Target, 1-(5-phosphoribosyl)-5-[(5-phosphoribosylamino)methylideneamino] imidazole-4-carboxamide isomerase from Actinomycetota: MFRIYPAVDIKDGKCVRLYQGDMSKETVFSENPREMALAWQDQGAKYLHVVDLDGAIEGKPVNLDAIGSILQRVEVPVQVGGGIRRMEDVAKLLGLGADRVILGSGAIVGDDFLERAIDGFGSRILVSIDTKSEQVAISGWTEMVEITVWEILRRLIHAGANGIIHTDILRDGTLGGYDTATLEPFLDRNFRVIAAGGVTTLQDVTTLKSLRKRGVEGVIIGKALYSNELHLADVLPLEEDT

Starting minibinder, 77 residues: SARNPRVLEDNFRLIYYLHDRDRDAYLALLDSFGEFLASLMGEPDQYLIDEFARLSAADDDEGIERVVREIMARAAQ

Co-folded model of the target and the binder:
């Protein structure tokens, strides 16, 4: 399996991109996130990645109207993250039509919510591990925690997590390219790895695809698609269904 | 361009799983998925959604399968 995931990030009900997750450095690409999601589907996307940026900061879902509007209209599977902290938050999003729900590191550094979510929802759960210079970030990347990537990884393995999304914060929302060295802790562990942050060129995508047998099953692409540095039609042929 | 039937069927399984384990999550899923299904099939199918909830509470596996199959068939129209 190797899947391309166009990203739709939502802030104040609009489709935006942030520079390195900085809420003060936004670019608005559409006033209507649903129209953007449909545009990616119309260009041949087979799966979409949607994030509630306000939810990630606030620690609770905020843009449910925009998310629901996307989920009601698109026909391809969609994974949704941002501010998910409770079992009922997961259940609400799955009921609205989400294929998978993404828990951020902030949801997993505390109590037993991660374990309860995986036990109840199974393969419908992914965990996002967002790092800046090898440090784990939470709360929409506004806080760094002392918990190491290895400690989080041990907990994910013990919980039976189905897979992760790894975001390199320093490269996200830039056109700096992808650094595959950041993935090494997560490779060869019998779960899905989806890479994010700074994917810019066809070569970045082919390099990530070369890691399929080590667990890399997809790539999230944002800024490069919105800026036309990379066209979705040029990377979709790299997809693998098996 | 039909919705993925495996995902829809898993939501029915989750409603059944949650109904006696986590009331807040059960109600959240039942309400949001009921609205989602109504958007796909139109308002008249609320009775099927209500029937699914009743059969789940009664642990009627054969009834659940029958109602899920009917909902899925109508959503495909």
């Amino acid at each position: 399996m190797f899947r391309i995931y166009p990203a739709v990030d939502i802030k104040d009900g609009k489709c935006v991109r942030l520079y390195q997750g900085d809420m003060s450095k936004e670019t608005v690409f559409s006033e209507n996130p649903r129209e953007m999601a449909l545009a990616w589907q119309d260009q041949g996307a087979k799966y979409l990645h949607v994030v509630d940026l306000d939810g990630a900061i606030e620690g609770k879902p905020v843009n449910l109207d925009a998310i629901g509007s996307i989920l009601q209209r698109v026909e391809v599977p969609v994974q949704v993250g941002g501010g998910i902290r409770r079992m009922e938050d997961v259940a609400k999003l799955l009921g609205l039509g989400a294929d998978r729900v993404i828990l951020g590191s902030g949801a997993i550094v505390g109590d037993d919510f991660l374990e309860r979510a995986i036990d109840g929802f199974g393969s419908r759960i992914l965990v996002s591990i967002d790092t800046k210079s090898e440090q784990v970030a939470i709360s929409g990347w506004t806080e760094m925690v002392e918990i190491t990537v290895w400690e989080i990884l041990r907990r994910l393995i013990h919980a039976g997590a189905n897979g992760i999304i790894h975001t390199d914060i320093l490269r996200d929302g830039t056109l700096g390219g992808y650094d595959t060295a950041t993935l090494e802790p997560f490779l060869d562990r019998n779960f899905r790895v989806i890479a994010a942050g700074g994917v810019t060129t066809l070569q970045d995508v082919t390099t990530l695809k070369s890691l399929r047998k080590r667990g890399v099953e997809g790539v999230i692409i944002g800024k490069a698609l919105y800026s036309n540095e990379l066209h979705l039609a040029d990377v979709l042929p790299l997809e693998e269904d098996t | 361009s039909a919705r993925n039937p495996r995902v829809l069927e898993d939501n029915f399984r989750l409603i059944y799983y949650l109904h006696d384990r986590d009331r807040d999550a059960y109600l959240a899923l039942l309400d949001s998925f009921g609205e989602f299904l109504a958007s796909l099939m139109g308002e008249p199918d609320q009775y099927l959604i209500d029937e699914f909830a009743r059969l789940s509470a009664a642990d009627d596996d054969e009834g659940i399968e029958r109602v899920v199959r009917e909902i899925m068939a109508r959503a495909a129209q």

The site centred on the target helix running from M87 to L96, with target Q72 to one side and D119, G120, F121 and R124 to the other. Helix 2 of the binder lay along the central helix, while helix 1 reached from target Q72 across to D119. Every structure here was computed, and every effect on binding was judged from a modelled interface, not measured. Each design was compared with the parent sequence, meaning the best one up to that point.

## Design 1: positions 32 and 39

With S32->G and S39->A, predicted affinity was higher. In binder helix 2, S32 had hydrogen-bonded to the backbone of target K92 and rested against K92, G95 and L96, which the glycine only grazed. Binder A39 stayed against target Q72 without the serine's hydrogen bond. Binder R3 gained bonds to the backbone of target V76 and G97, while binder N11 lost its bond to target R124. Smaller side chains may have let the helix settle better, though neither swap was tested alone. Both were carried forward.

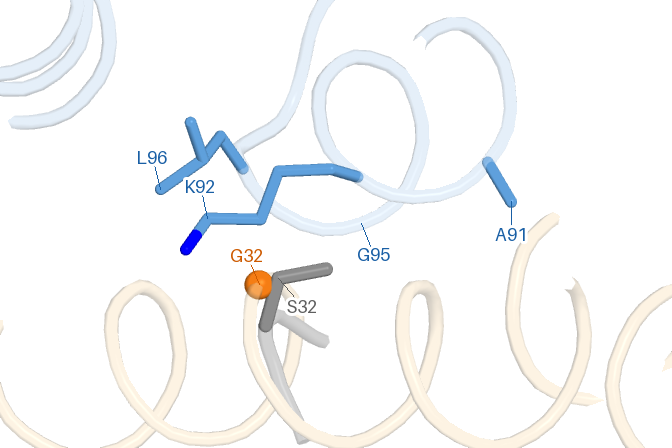
S32->G, with the old side chain in gray, the new residue in orange and target A91, K92, G95 and L96 in blue. Dashes in these pictures mark polar contacts in a single prediction; the text goes by what most predictions agree on, which may be fewer bonds.

## Design 2: positions 8 and 41

L8->A with M41->I gave a better predicted binder. Neither binder position, 8 in helix 1 or 41 in a loop, touched the target consistently before or after. Binder L29 gained contact with target L94, and binder R3 lost hydrogen bonds to the backbone of target L71 and V74. These contacts did not clearly explain the gain. This became the parent sequence.

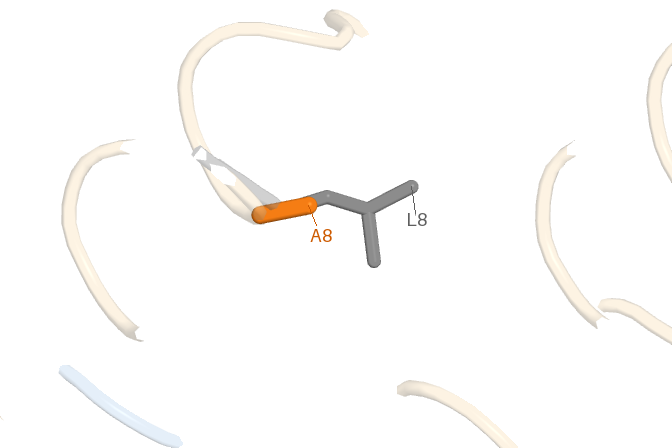
L8->A, with no target residue near enough to draw.

## Design 3: position 33

F33->R lowered predicted affinity sharply. The backbone of binder F33, in helix 2, had hydrogen-bonded to that of target G95, but the variant could not be placed reliably. A long, charged side chain was probably hard to accommodate where the two backbones met.

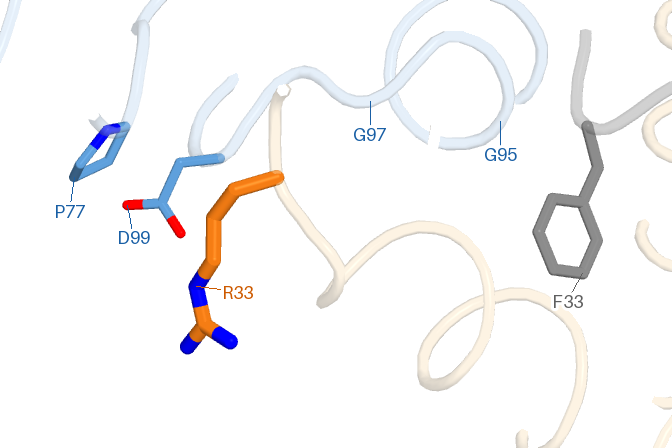
F33->R laid onto the parent's pose, near target P77, G95, G97 and D99.

## Design 4: positions 11 and 32

The predicted effect of N11->D with G32->D was strongly negative. Binder N11, in helix 1, had brushed target L94 and G95, and binder G32 had also lain beside G95. No dependable binding mode emerged. Either carboxylate might have been repelled by the backbone carbonyls at the end of the target helix.

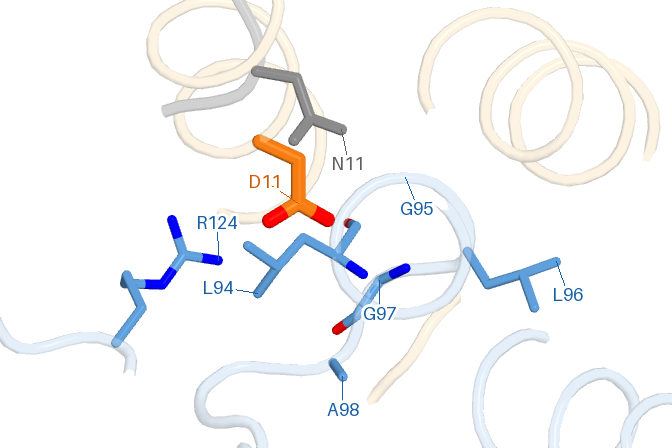
N11->D on the parent's pose, with target L94, G95, L96, G97, A98 and R124.

## Design 5: positions 11 and 35

N11->T and E35->Y together made a far poorer predicted binder. Binder T11 hydrogen-bonded to target R124, but binder D10 lost its salt bridge to that arginine. In helix 2, binder Y35 touched target Q72 and L96, giving up the glutamate's salt bridge to target K92. Binder F33 and F36 also lost their respective links to target G95 and L96. The new contacts apparently could not replace the old ones, though the two swaps' shares were unknown.

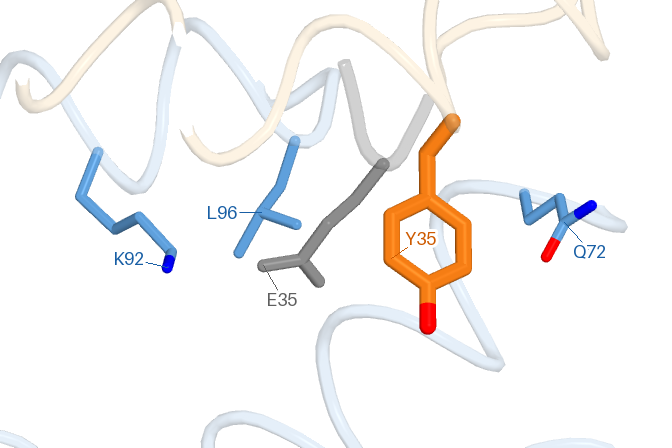
E35->Y beside target Q72, K92 and L96.

## Design 6: position 17

Predicted affinity decreased greatly with Y17->K. The ring of binder Y17, in helix 1, had lain against target G120, whereas the lysine hydrogen-bonded to the backbone of target D119 and G120. The binder's D10 salt bridge and F33 backbone bond disappeared. A flat ring may have suited the exposed backbone of a glycine better than a flexible, charged chain.

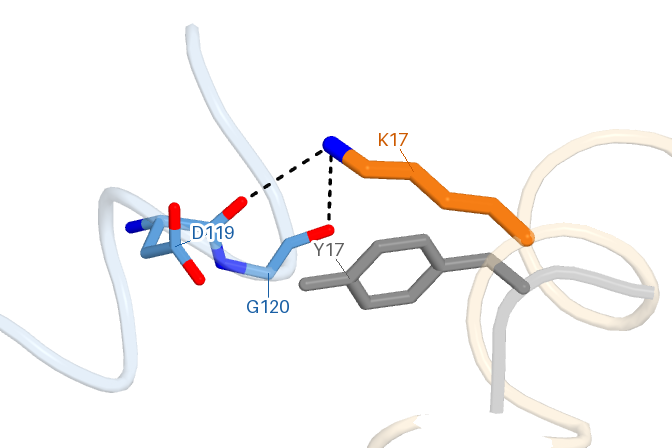
Y17->K next to target D119 and G120.

## Design 7: position 28

After A28->N, predicted affinity was much lower. Binder A28, in helix 2, had nestled against target E88 and K92, and with asparagine the binder's placement became uncertain. The space probably fitted a methyl group but little more.

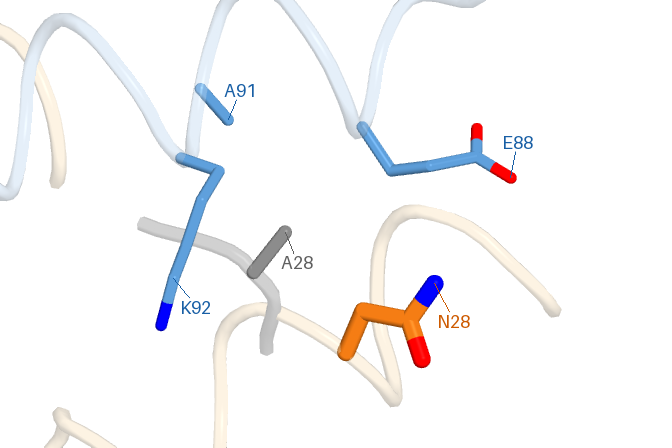
A28->N with target E88, A91 and K92.

## Design 8: positions 11 and 13

Pairing N11->R with R13->M had a large negative predicted effect. Binder R13, in helix 1, had made no lasting target contact, while binder N11 had sat close to target L94 and G95. The variant had no reliable pose. Crowding by the new arginine was a plausible cause, but that swap was not isolated.

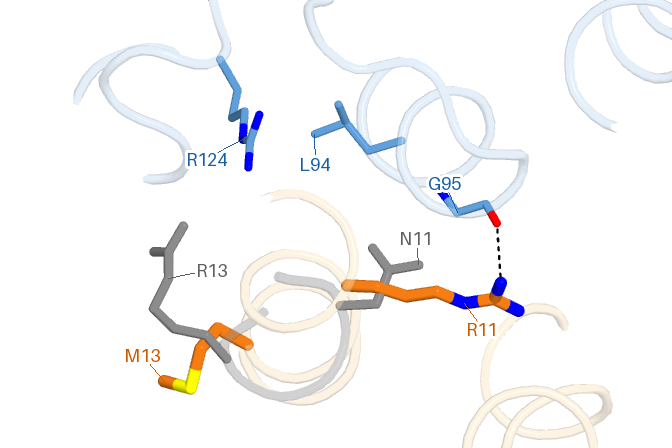
R13->M and N11->R, with target L94, G95 and R124.

## Design 9: positions 24 and 28

The design carrying D24->L and A28->L was a much poorer predicted binder. Binder D24, in helix 2, had been near the like charge of target E88, yet no convincing complex formed once that repulsion was gone. Leucine at 28 may have collided with target E88 and K92, masking any benefit at 24.

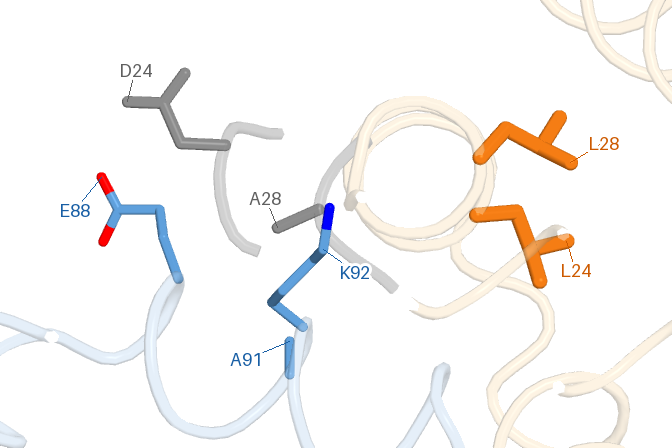
A28->L and D24->L laid onto the parent's pose, facing target E88, A91 and K92.

## Design 10: positions 3 and 29

With R3->W and L29->R, predicted affinity decreased steeply. Binder R3, in helix 1, had hydrogen-bonded to the backbone of target Q72, and binder L29, in helix 2, had covered target A91 and L94. The variant could not be positioned with confidence. Tryptophan offered fewer hydrogen-bond donors, and arginine brought charge to a nonpolar patch, so either could have been responsible.

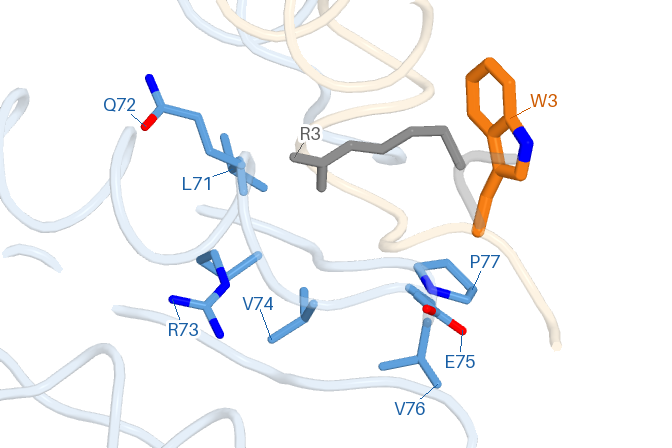
R3->W on the parent's pose, along target L71 through P77.

## Design 11: position 33

F33->T left predicted affinity about unchanged. Binder T33 kept the backbone hydrogen bond to target G95, while binder N11 gained a bond to target R124 and binder F36 reached target Q72. The ring therefore seemed dispensable, suggesting that arginine's charge or length had been the trouble in design 3. The parent sequence kept F33.

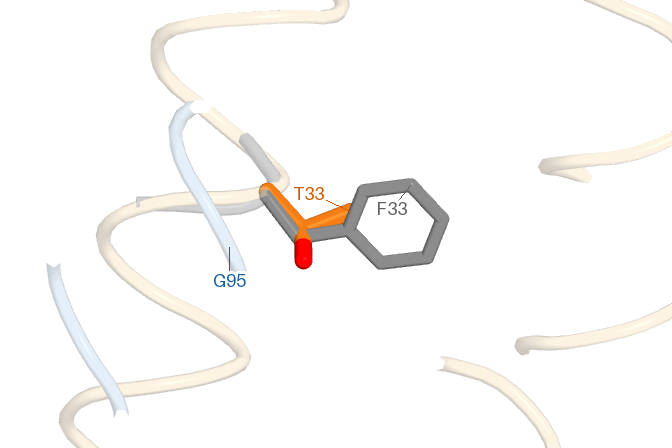
F33->T beside target G95.

## Design 12: position 29

L29->M produced a far poorer predicted binder. Methionine touched target A91 and L94 just as leucine had, but binder Y17 left target G120, binder A28 left target K92, and the binder's F33 backbone bond was lost. Binder S1 made new contacts with target V74 and G97. Leucine's branched shape may have helped seat the whole binder.

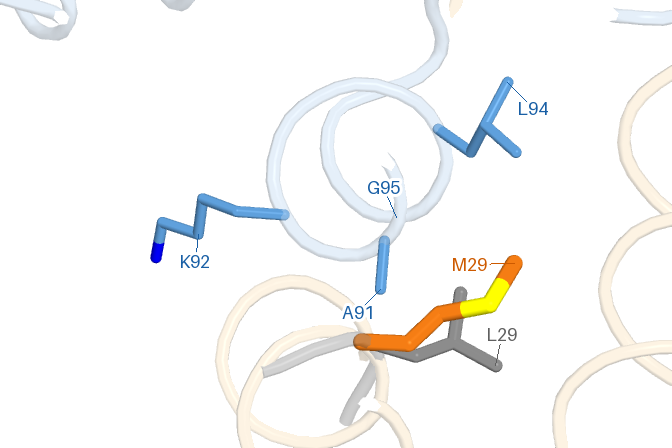
L29->M among target A91, K92, L94 and G95.

## Design 13: position 36

For F36->Q, the predicted effect was negative. Binder F36, in helix 2, had leaned on target L96, whereas glutamine only skimmed target L94 through G97. Binder D10 lost its salt bridge, and binder L29 its contact with target L94. A polar amide was probably a weaker partner for leucine than the nonpolar ring.

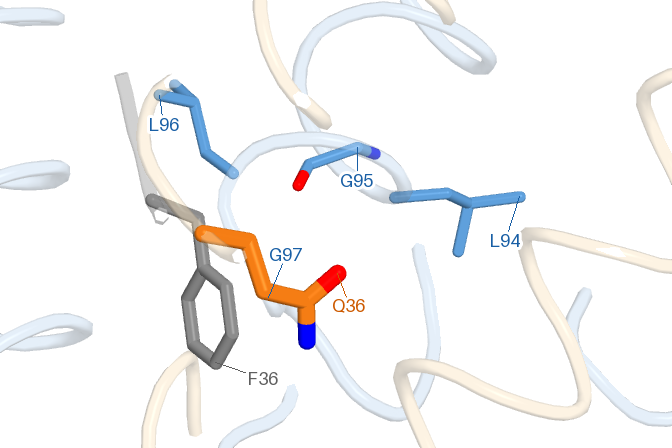
F36->Q with target L94, G95, L96 and G97.

## Design 14: position 32

Predicted affinity was far lower with G32->M. Even without a side chain, binder G32 had lightly touched target K92, G95 and L96, and the methionine variant found no trustworthy placement. In line with designs 1 and 4, this suggested very little room between the helices.

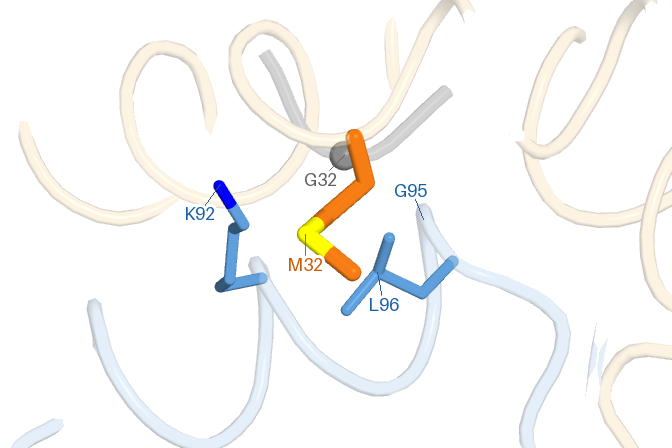
G32->M laid onto the parent's pose, by target K92, G95 and L96.

## Design 15: positions 2 and 28

A2->S with A28->M greatly decreased predicted affinity. Binder A2, in the N-terminal loop, had only glanced off target E75, while binder A28 had fitted against target E88 and K92. The modelled complex was unreliable. Bulk at 28 was the likelier cause, since every design with a larger residue there fared similarly.

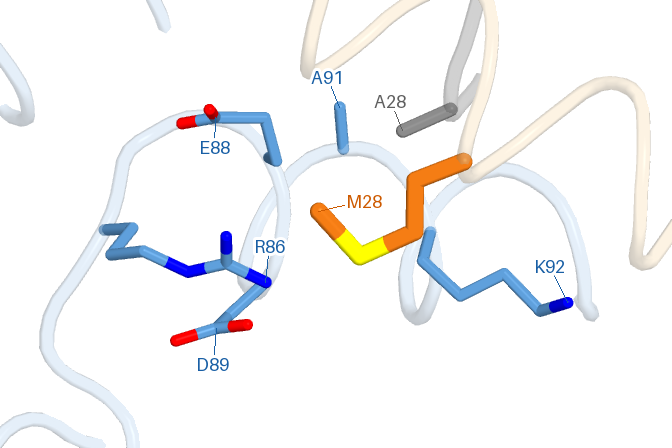
A28->M on the parent's pose, with target R86, E88, D89, A91 and K92.

## Design 16: position 39

With A39->P, predicted affinity increased. Proline, near the end of binder helix 2, rested against target Q72 as alanine had. The backbone of binder E35 gained a hydrogen bond to that glutamine, and binder R3 regained its bonds to the backbone of target L71 and V74. Lacking an amide hydrogen, proline may have freed the E35 carbonyl, one turn earlier, to bond with the target. The swap was kept.

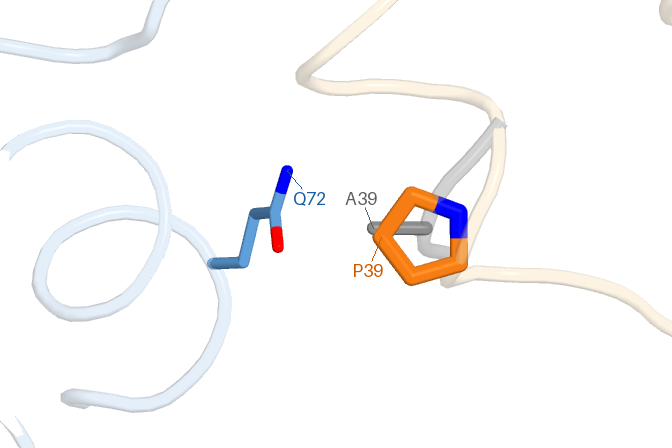
A39->P beside target Q72.

## The resulting binder

Design 16 was the best overall and a far better predicted binder than the start, differing from it by L8->A, S32->G, S39->P and M41->I.

Its sequence: SARNPRVAEDNFRLIYYLHDRDRDAYLALLDGFGEFLAPLIGEPDQYLIDEFARLSAADDDEGIERVVREIMARAAQ

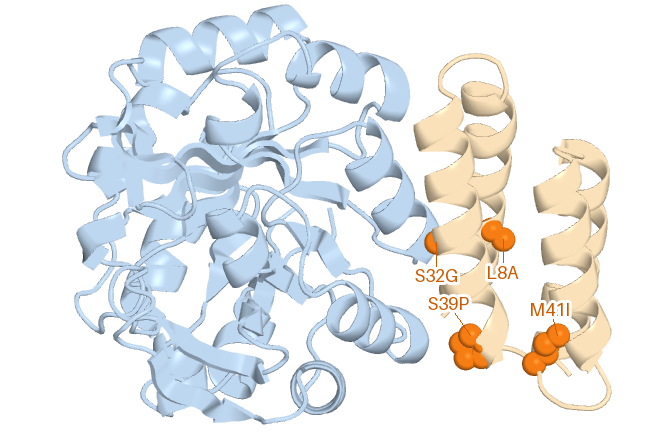
The whole final complex, with the target in pale blue, the binder in pale orange and side chains that differ from the start as orange spheres.

## What the predictions favored

Along the central target helix, the predictions favored a close fit from binder helix 2: alanine at 28, glycine at 32, leucine at 29 against target A91 and L94, and phenylalanine at 36 against target L96. Binder position 33 bonded through its backbone and accepted phenylalanine or threonine. Proline was preferred to alanine at 39, beside target Q72.

In helix 1, the favored design had binder Y17 over target G120, binder L14 against target L94 and F121, and binder R3 and N11 donating hydrogen bonds to the target backbone. Salt bridges joined binder D10 to target R124, and binder D31 and E35 to target K92. Of these binder residues, only Y17 was swapped alone, so the other preferences were less certain.

The predictions argued against larger residues at binder 28 and 32, methionine at 29, lysine at 17, arginine at 33 and glutamine at 36. Charge at 11 or 29 also looked unfavorable, though only in paired swaps. Overall, they favored small or well-fitted nonpolar side chains in the middle of the interface, with charge pairs kept to its edges.